The binder covers a largely helical surface near the start of RecX, a regulatory protein from a Clostridia bacterium, where nonpolar side chains lie among lysines and arginines. It is a 93-residue minibinder that meets this surface with its first and fourth helices. All structures and binding outcomes here are computed, not measured.

Target sequence: MTELNKKALSYALTLLGRKRYAKNQLEQKLRNRGFPEEDVKAVILYCEERNYLNDGEFARFWIEDRIRFKPMGRRRLRSELLQQGIREEIINQVLDELLPEEQELLLAKNAVRAKLTKLQSQGVNQYKLFNFLLRRGFSPEIIRRSIYELGIDFSEVNQT

Starting binder: SRRRRIRDLFEVIVNMFEEMGEVDGEIAEEDRRELEKIAARAEDEGVDYEEVKEELEAFFARLRRRYGRSGRRFLRIIREVIVEILRLLQRAR

Predicted starting complex, target first:
Amino acid sequence: MTELNKKALSYALTLLGRKRYAKNQLEQKLRNRGFPEEDVKAVILYCEERNYLNDGEFARFWIEDRIRFKPMGRRRLRSELLQQGIREEIINQVLDELLPEEQELLLAKNAVRAKLTKLQSQGVNQYKLFNFLLRRGFSPEIIRRSIYELGIDFSEVNQT
Amino acid sequence: SRRRRIRDLFEVIVNMFEEMGEVDGEIAEEDRRELEKIAARAEDEGVDYEEVKEELEAFFARLRRRYGRSGRRFLRIIREVIVEILRLLQRAR
């Protein structure tokens, strides 16, 4: 039976009580507090086994929070989650759950509508719209589908 | 041992309040002291499981009232540790 470092566990649980952490973020916090690596590993395993720590849930919360604030595509969300230290396998699973193709298309359409409203007084062209959506992480194929299905005709938008 | 695991889990919660007390010391100190009293009763020979359970449930109800929505994640974690304590206490009977 493995004895847990009670101070390491208390520190980890206090941190998790304040906000969500990715596994490697919590590991780094424990290391920075000065706990030996064996204690860090034991505490992380304890937290994972009891679902106090779950990178899938972290990724799900991240995606939901980012999408609620503004529409984003899978490419950008993947990049952001990789930067948070989430394994790519977990990221792909969560993205497939929350942003299958049809859901990503809906977000792209919302982004197109919002951007066209802002661009009306500044001169609109498909170049600006396309590059904006690319930066938001939408694929070229999703962007083209969203524009087509919304029925947008740039020849009319660009004339005035 | 099981008695040591129970003691350790109470101490984990006590330590969590101490960590929080570095930010809000007076309120967290009161909660810490109350929990320490329950922990002492749980260590008595012939401890009554139902009595400790009732005390821990009342303690948690008071925490929920005090910390409300702002402490939701903190309260969830404490509840899970309390459940583990009670499970171990029940098996020790």

Edits always refer to the binder. Each mutant is made from, and compared with, the best design so far.

Problem: What does M16->N + V23->Q do to the starting design?

Solution: It is predicted to be very damaging. In helix 1, M16 rests against target S10 and L13, while V23 only grazes target R18. The mutant cannot be placed reliably on the target. A short, polar asparagine plausibly covers leucine poorly, but the two edits are not separated.

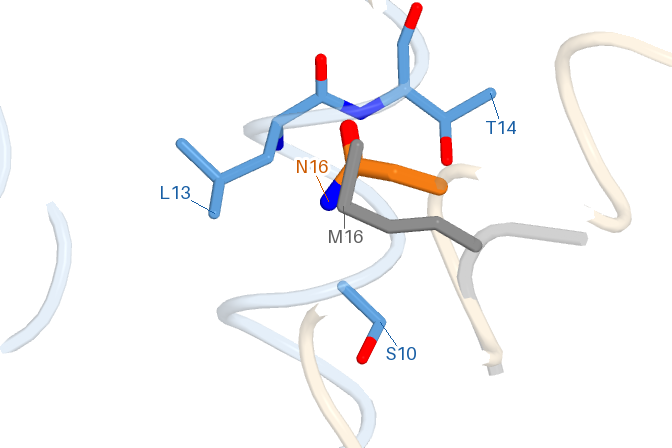
M16->N overlaid on the earlier pose near target S10, L13 and T14, with the old side chain gray, the new one orange and target residues blue. In every panel, a dashed line is a polar contact in that particular model; the discussion ignores those that don't recur across predictions.

Problem: How does E19->V + R73->S fare?

Solution: The modelled interaction gets weaker. Valine touches target Y11 and T14 but loses E19's salt bridge to target R33. In helix 4, R73 hydrogen-bonds to the target's L16 backbone and lies along G17, K19 and R20; serine reaches only G17. New salt bridges from binder E22 and D24 apparently do not compensate.

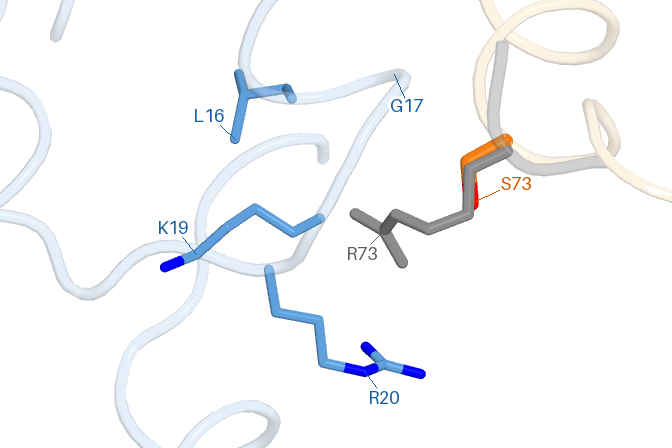
R73->S beside target L16, G17, K19 and R20.

Problem: What follows from E11->Y + E80->L?

Solution: The pair is predicted to be tolerated, with little change. Tyrosine still leans on target K6, without the salt bridge, and leucine takes over E80's contact with target Y52. Hydrogen bonds and packing shift elsewhere, perhaps balancing out. The starting design stays.

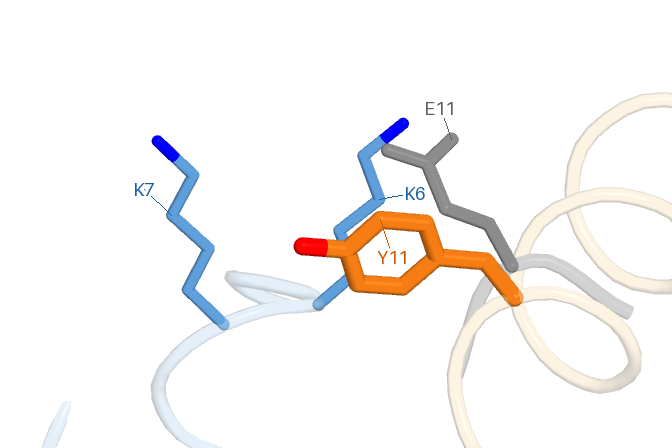
E11->Y beside target K6 and K7.

Problem: What is the effect of R73->Y + E84->F?

Solution: It is predicted to destabilize the complex severely. No dependable pose emerges, so the new contacts are unknown. Besides replacing R73, the mutant removes a helix 4 glutamate that hydrogen-bonds to target Y46 and pairs with target R50. Phenylalanine can do neither.

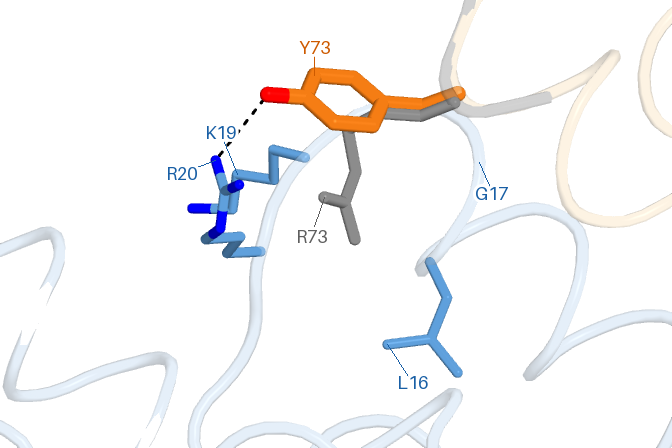
R73->Y beside target L16, G17, K19 and R20.

Problem: How does E19->L + E84->Y compare?

Solution: It is expected to hurt badly. Leucine lies against target S10, Y11 and T14, while tyrosine scarcely reaches target R50. The salt bridges to target R33 and R50 both disappear, along with the bond to Y46, and the added packing seems a poor substitute.

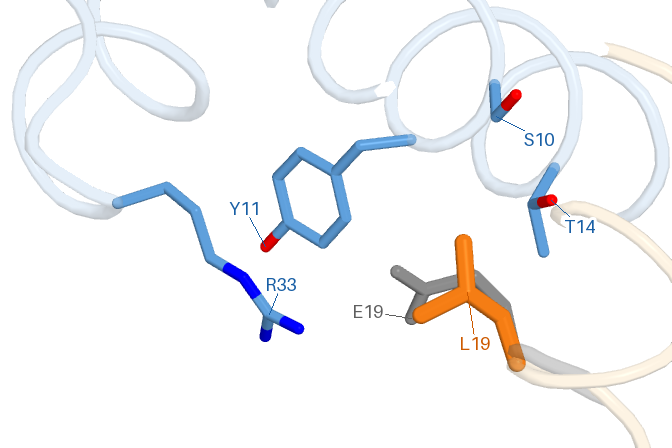
E19->L beside target S10, Y11, T14 and R33.

Problem: What happens with R4->K + R73->H?

Solution: These edits are predicted to diminish binding. Lysine keeps R4's salt bridge to target E3 but brings its positive charge close to target K6. Histidine, like serine earlier, retains only target G17, suggesting that arginine's reach matters at position 73.

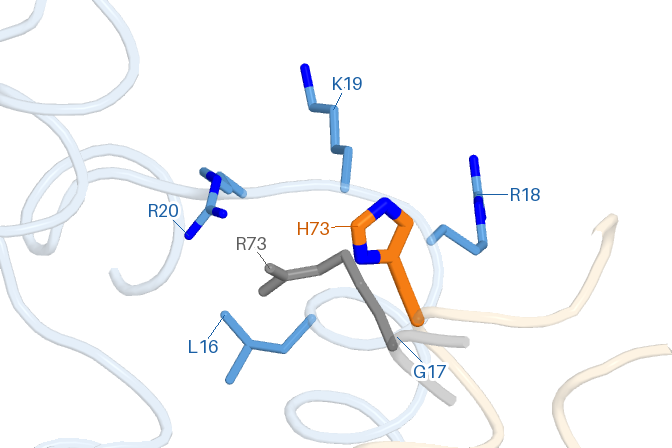
R73->H beside target L16 through R20.

Problem: Where does D8->Q + L9->F leave the design?

Solution: The modelled interaction weakens. Glutamine still touches target K6 but gives up D8's salt bridge, and phenylalanine settles against target Y46, which the binder's leucine hardly met. Target R50 gains a salt bridge with binder E80 but also a like-charged neighbor, binder R87. These mixed changes reveal no clear cause.

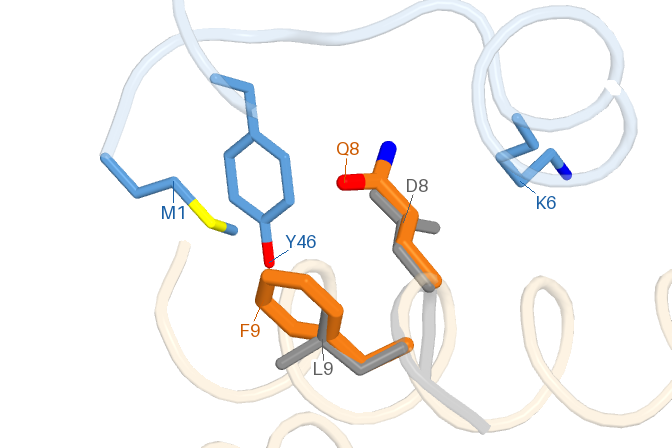
D8->Q + L9->F beside target M1, K6 and Y46.

Problem: What comes of E19->D + E84->P?

Solution: A large loss of binding is predicted, and the binder's placement becomes uncertain. Aspartate keeps E19's charge but has less reach toward target R33. Proline removes the acid facing target R50 and, lacking a backbone NH, may distort helix 4.

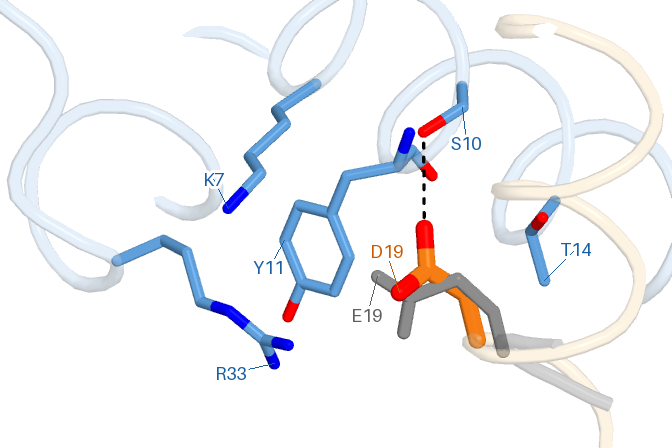
E19->D beside target K7, S10, Y11, T14 and R33.

Problem: How does the design respond to V12->F + R73->Y?

Solution: The combination is predicted to be highly damaging. V12 in helix 1 nestles against target K6, L9 and S10, where a phenyl ring may not fit. With no trustworthy pose, and with R73->Y also present in an earlier large loss, crowding remains a guess.

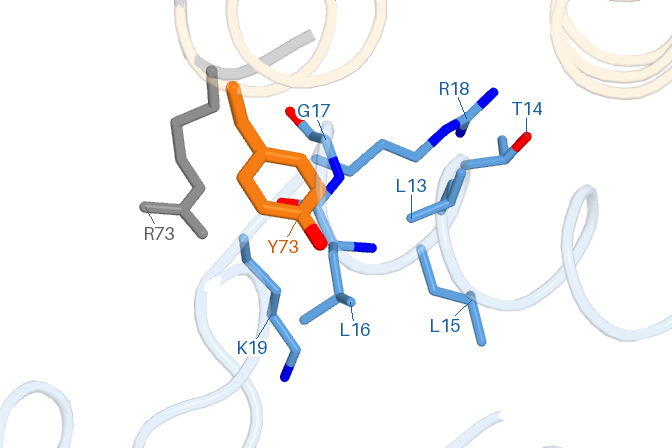
R73->Y overlaid on the earlier pose near target L13 through K19.

Problem: What does F74->V + E80->P do?

Solution: It is expected to hurt. F74 in helix 4 lies on target G17, and their backbones share a hydrogen bond; valine makes no lasting contact. Glycine leaves exposed backbone that a flat ring may cover better. Proline still touches target Y52 but could strain the helix.

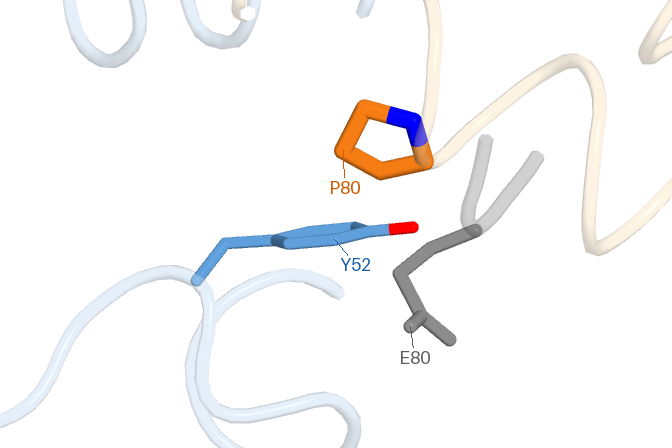
E80->P beside target Y52.

Problem: How does V23->A + I77->F perform?

Solution: Predicted binding is essentially unchanged. Alanine, like valine, only brushes target R18. Phenylalanine keeps I77's contacts with target L13, L16 and Y52 and adds G17, while binder R73 stops packing against target K19 and R20. The nonpolar patch seems to accept a ring, but the edits are not kept.

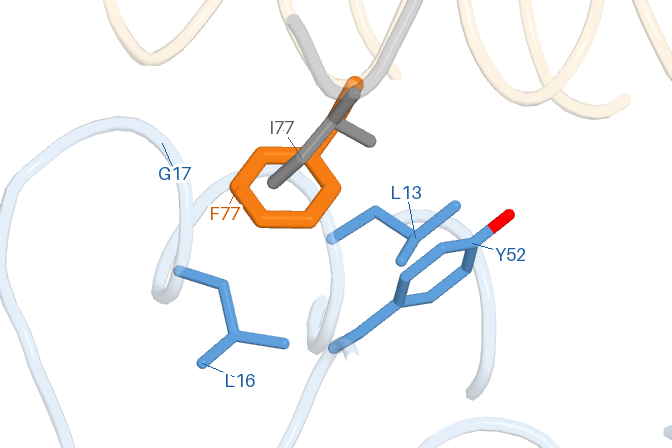
I77->F beside target L13, L16, G17 and Y52.

Problem: What is the result of D8->A + L9->H?

Solution: The pair is predicted to boost binding and becomes the best design so far. Alanine touches target T2 and K6, and histidine meets target M1. Binder R5 and V12 also gain contacts with T2 and M1, respectively. Both salt bridges to target K6, from D8 and E11, are lost, so covering the start of the target chain appears to outweigh them.

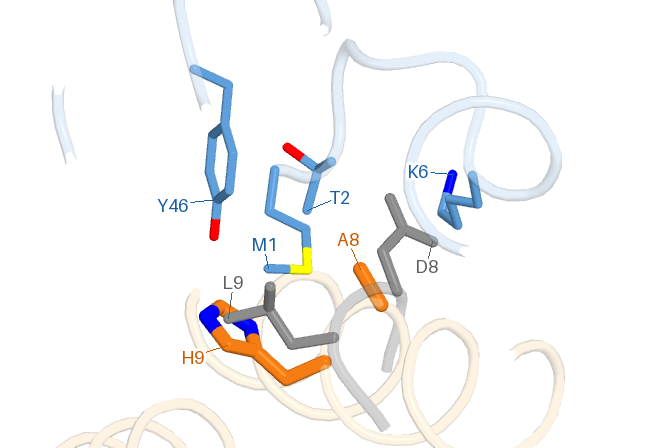
D8->A + L9->H beside target M1, T2, K6 and Y46.

Problem: What does R5->E + E80->D do to this design?

Solution: It is predicted to be advantageous, and both edits are carried forward. R5 merely touches target T2, whereas glutamate packs against M1 and T2 and hydrogen-bonds to their backbone, as suits a carboxylate facing exposed NH groups. Aspartate preserves the packing and hydrogen bond that E80 now makes with target Y52. Binder R76 gains contacts with Y52 and the target's R50 backbone. Either edit could be responsible.

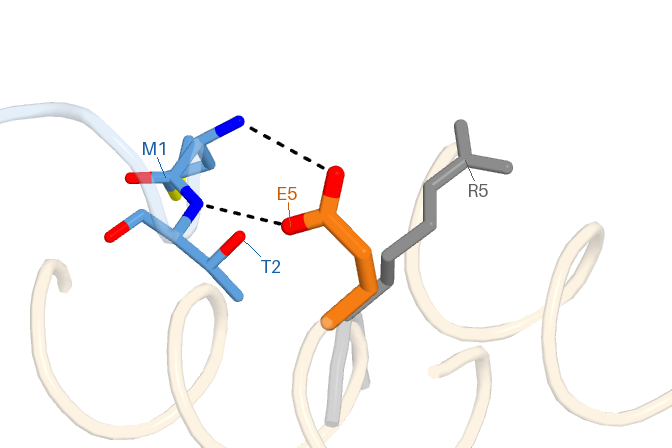
R5->E beside target M1 and T2.

Problem: How does E11->Q + F74->Y turn out?

Solution: The modelled interaction gets much weaker. Glutamine touches target K6 just as E11 does. Tyrosine spreads over target T14, G17 and R18 but loses the backbone hydrogen bond to G17, and binder R76 loses its bond to target R50. The added hydroxyl may displace helix 4, though it is not tested alone.

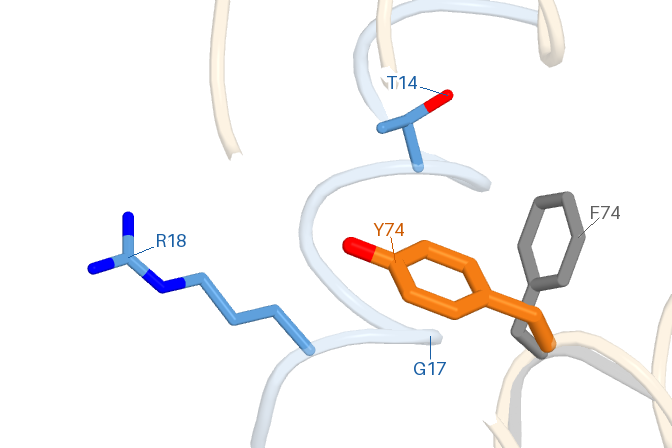
F74->Y beside target T14, G17 and R18.

Problem: What is the effect of E19->Q + D31->S?

Solution: It is predicted to be tolerated without gain, and is not kept. Glutamine trades the salt bridge to target R33 for hydrogen bonds to target T14 and the Y11 backbone, suggesting that a long polar side chain can serve without a charge. Position 31, in helix 2, has no lasting target contact either way.

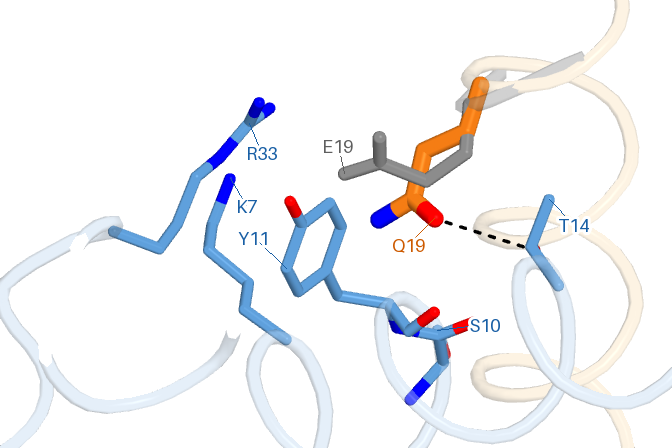
E19->Q beside target K7, S10, Y11, T14 and R33.

The best design overall carries R5->E + D8->A + L9->H + E80->D. Its predicted binding is far better than the starting design's, and its interface is modelled with confidence.

Final binder: SRRREIRAHFEVIVNMFEEMGEVDGEIAEEDRRELEKIAARAEDEGVDYEEVKEELEAFFARLRRRYGRSGRRFLRIIRDVIVEILRLLQRAR

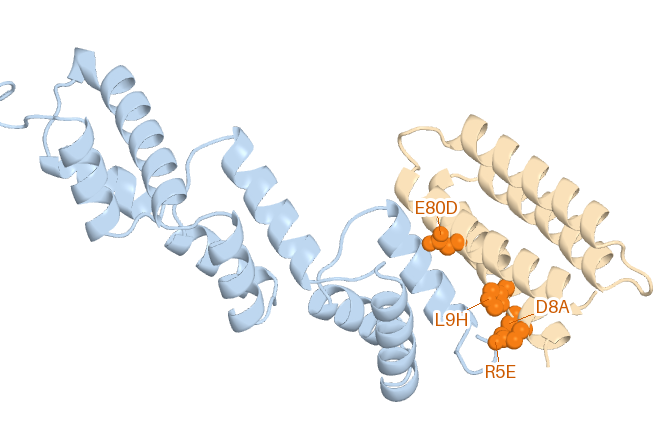
The final complex, with the target pale blue, the binder pale orange and side chains that differ from the start as orange spheres.

Because the edits come in pairs, preferences at single positions are inferences. On binder helix 1, the predictions favor a hydrogen-bond acceptor at 5, with a small residue at 8 and histidine at 9, together covering target M1 and T2. They favor keeping compact V12 against target K6 and L9, nonpolar M16 against target L13, and glutamate or glutamine at 19 near target T14. Salt bridges to target K6 appear dispensable.

On helix 4, they favor long R73 and flat F74 over target G17, isoleucine or phenylalanine at 77 on target L13, L16 and Y52, and R76 and D80 around Y52. Binder E84 is also worth keeping: although it is not among the final contacts, every mutant replacing it is predicted to bind far worse. The predictions argue against proline in helix 4, shorter or aromatic replacements for R73, a large ring at 12, and valine or tyrosine at 74.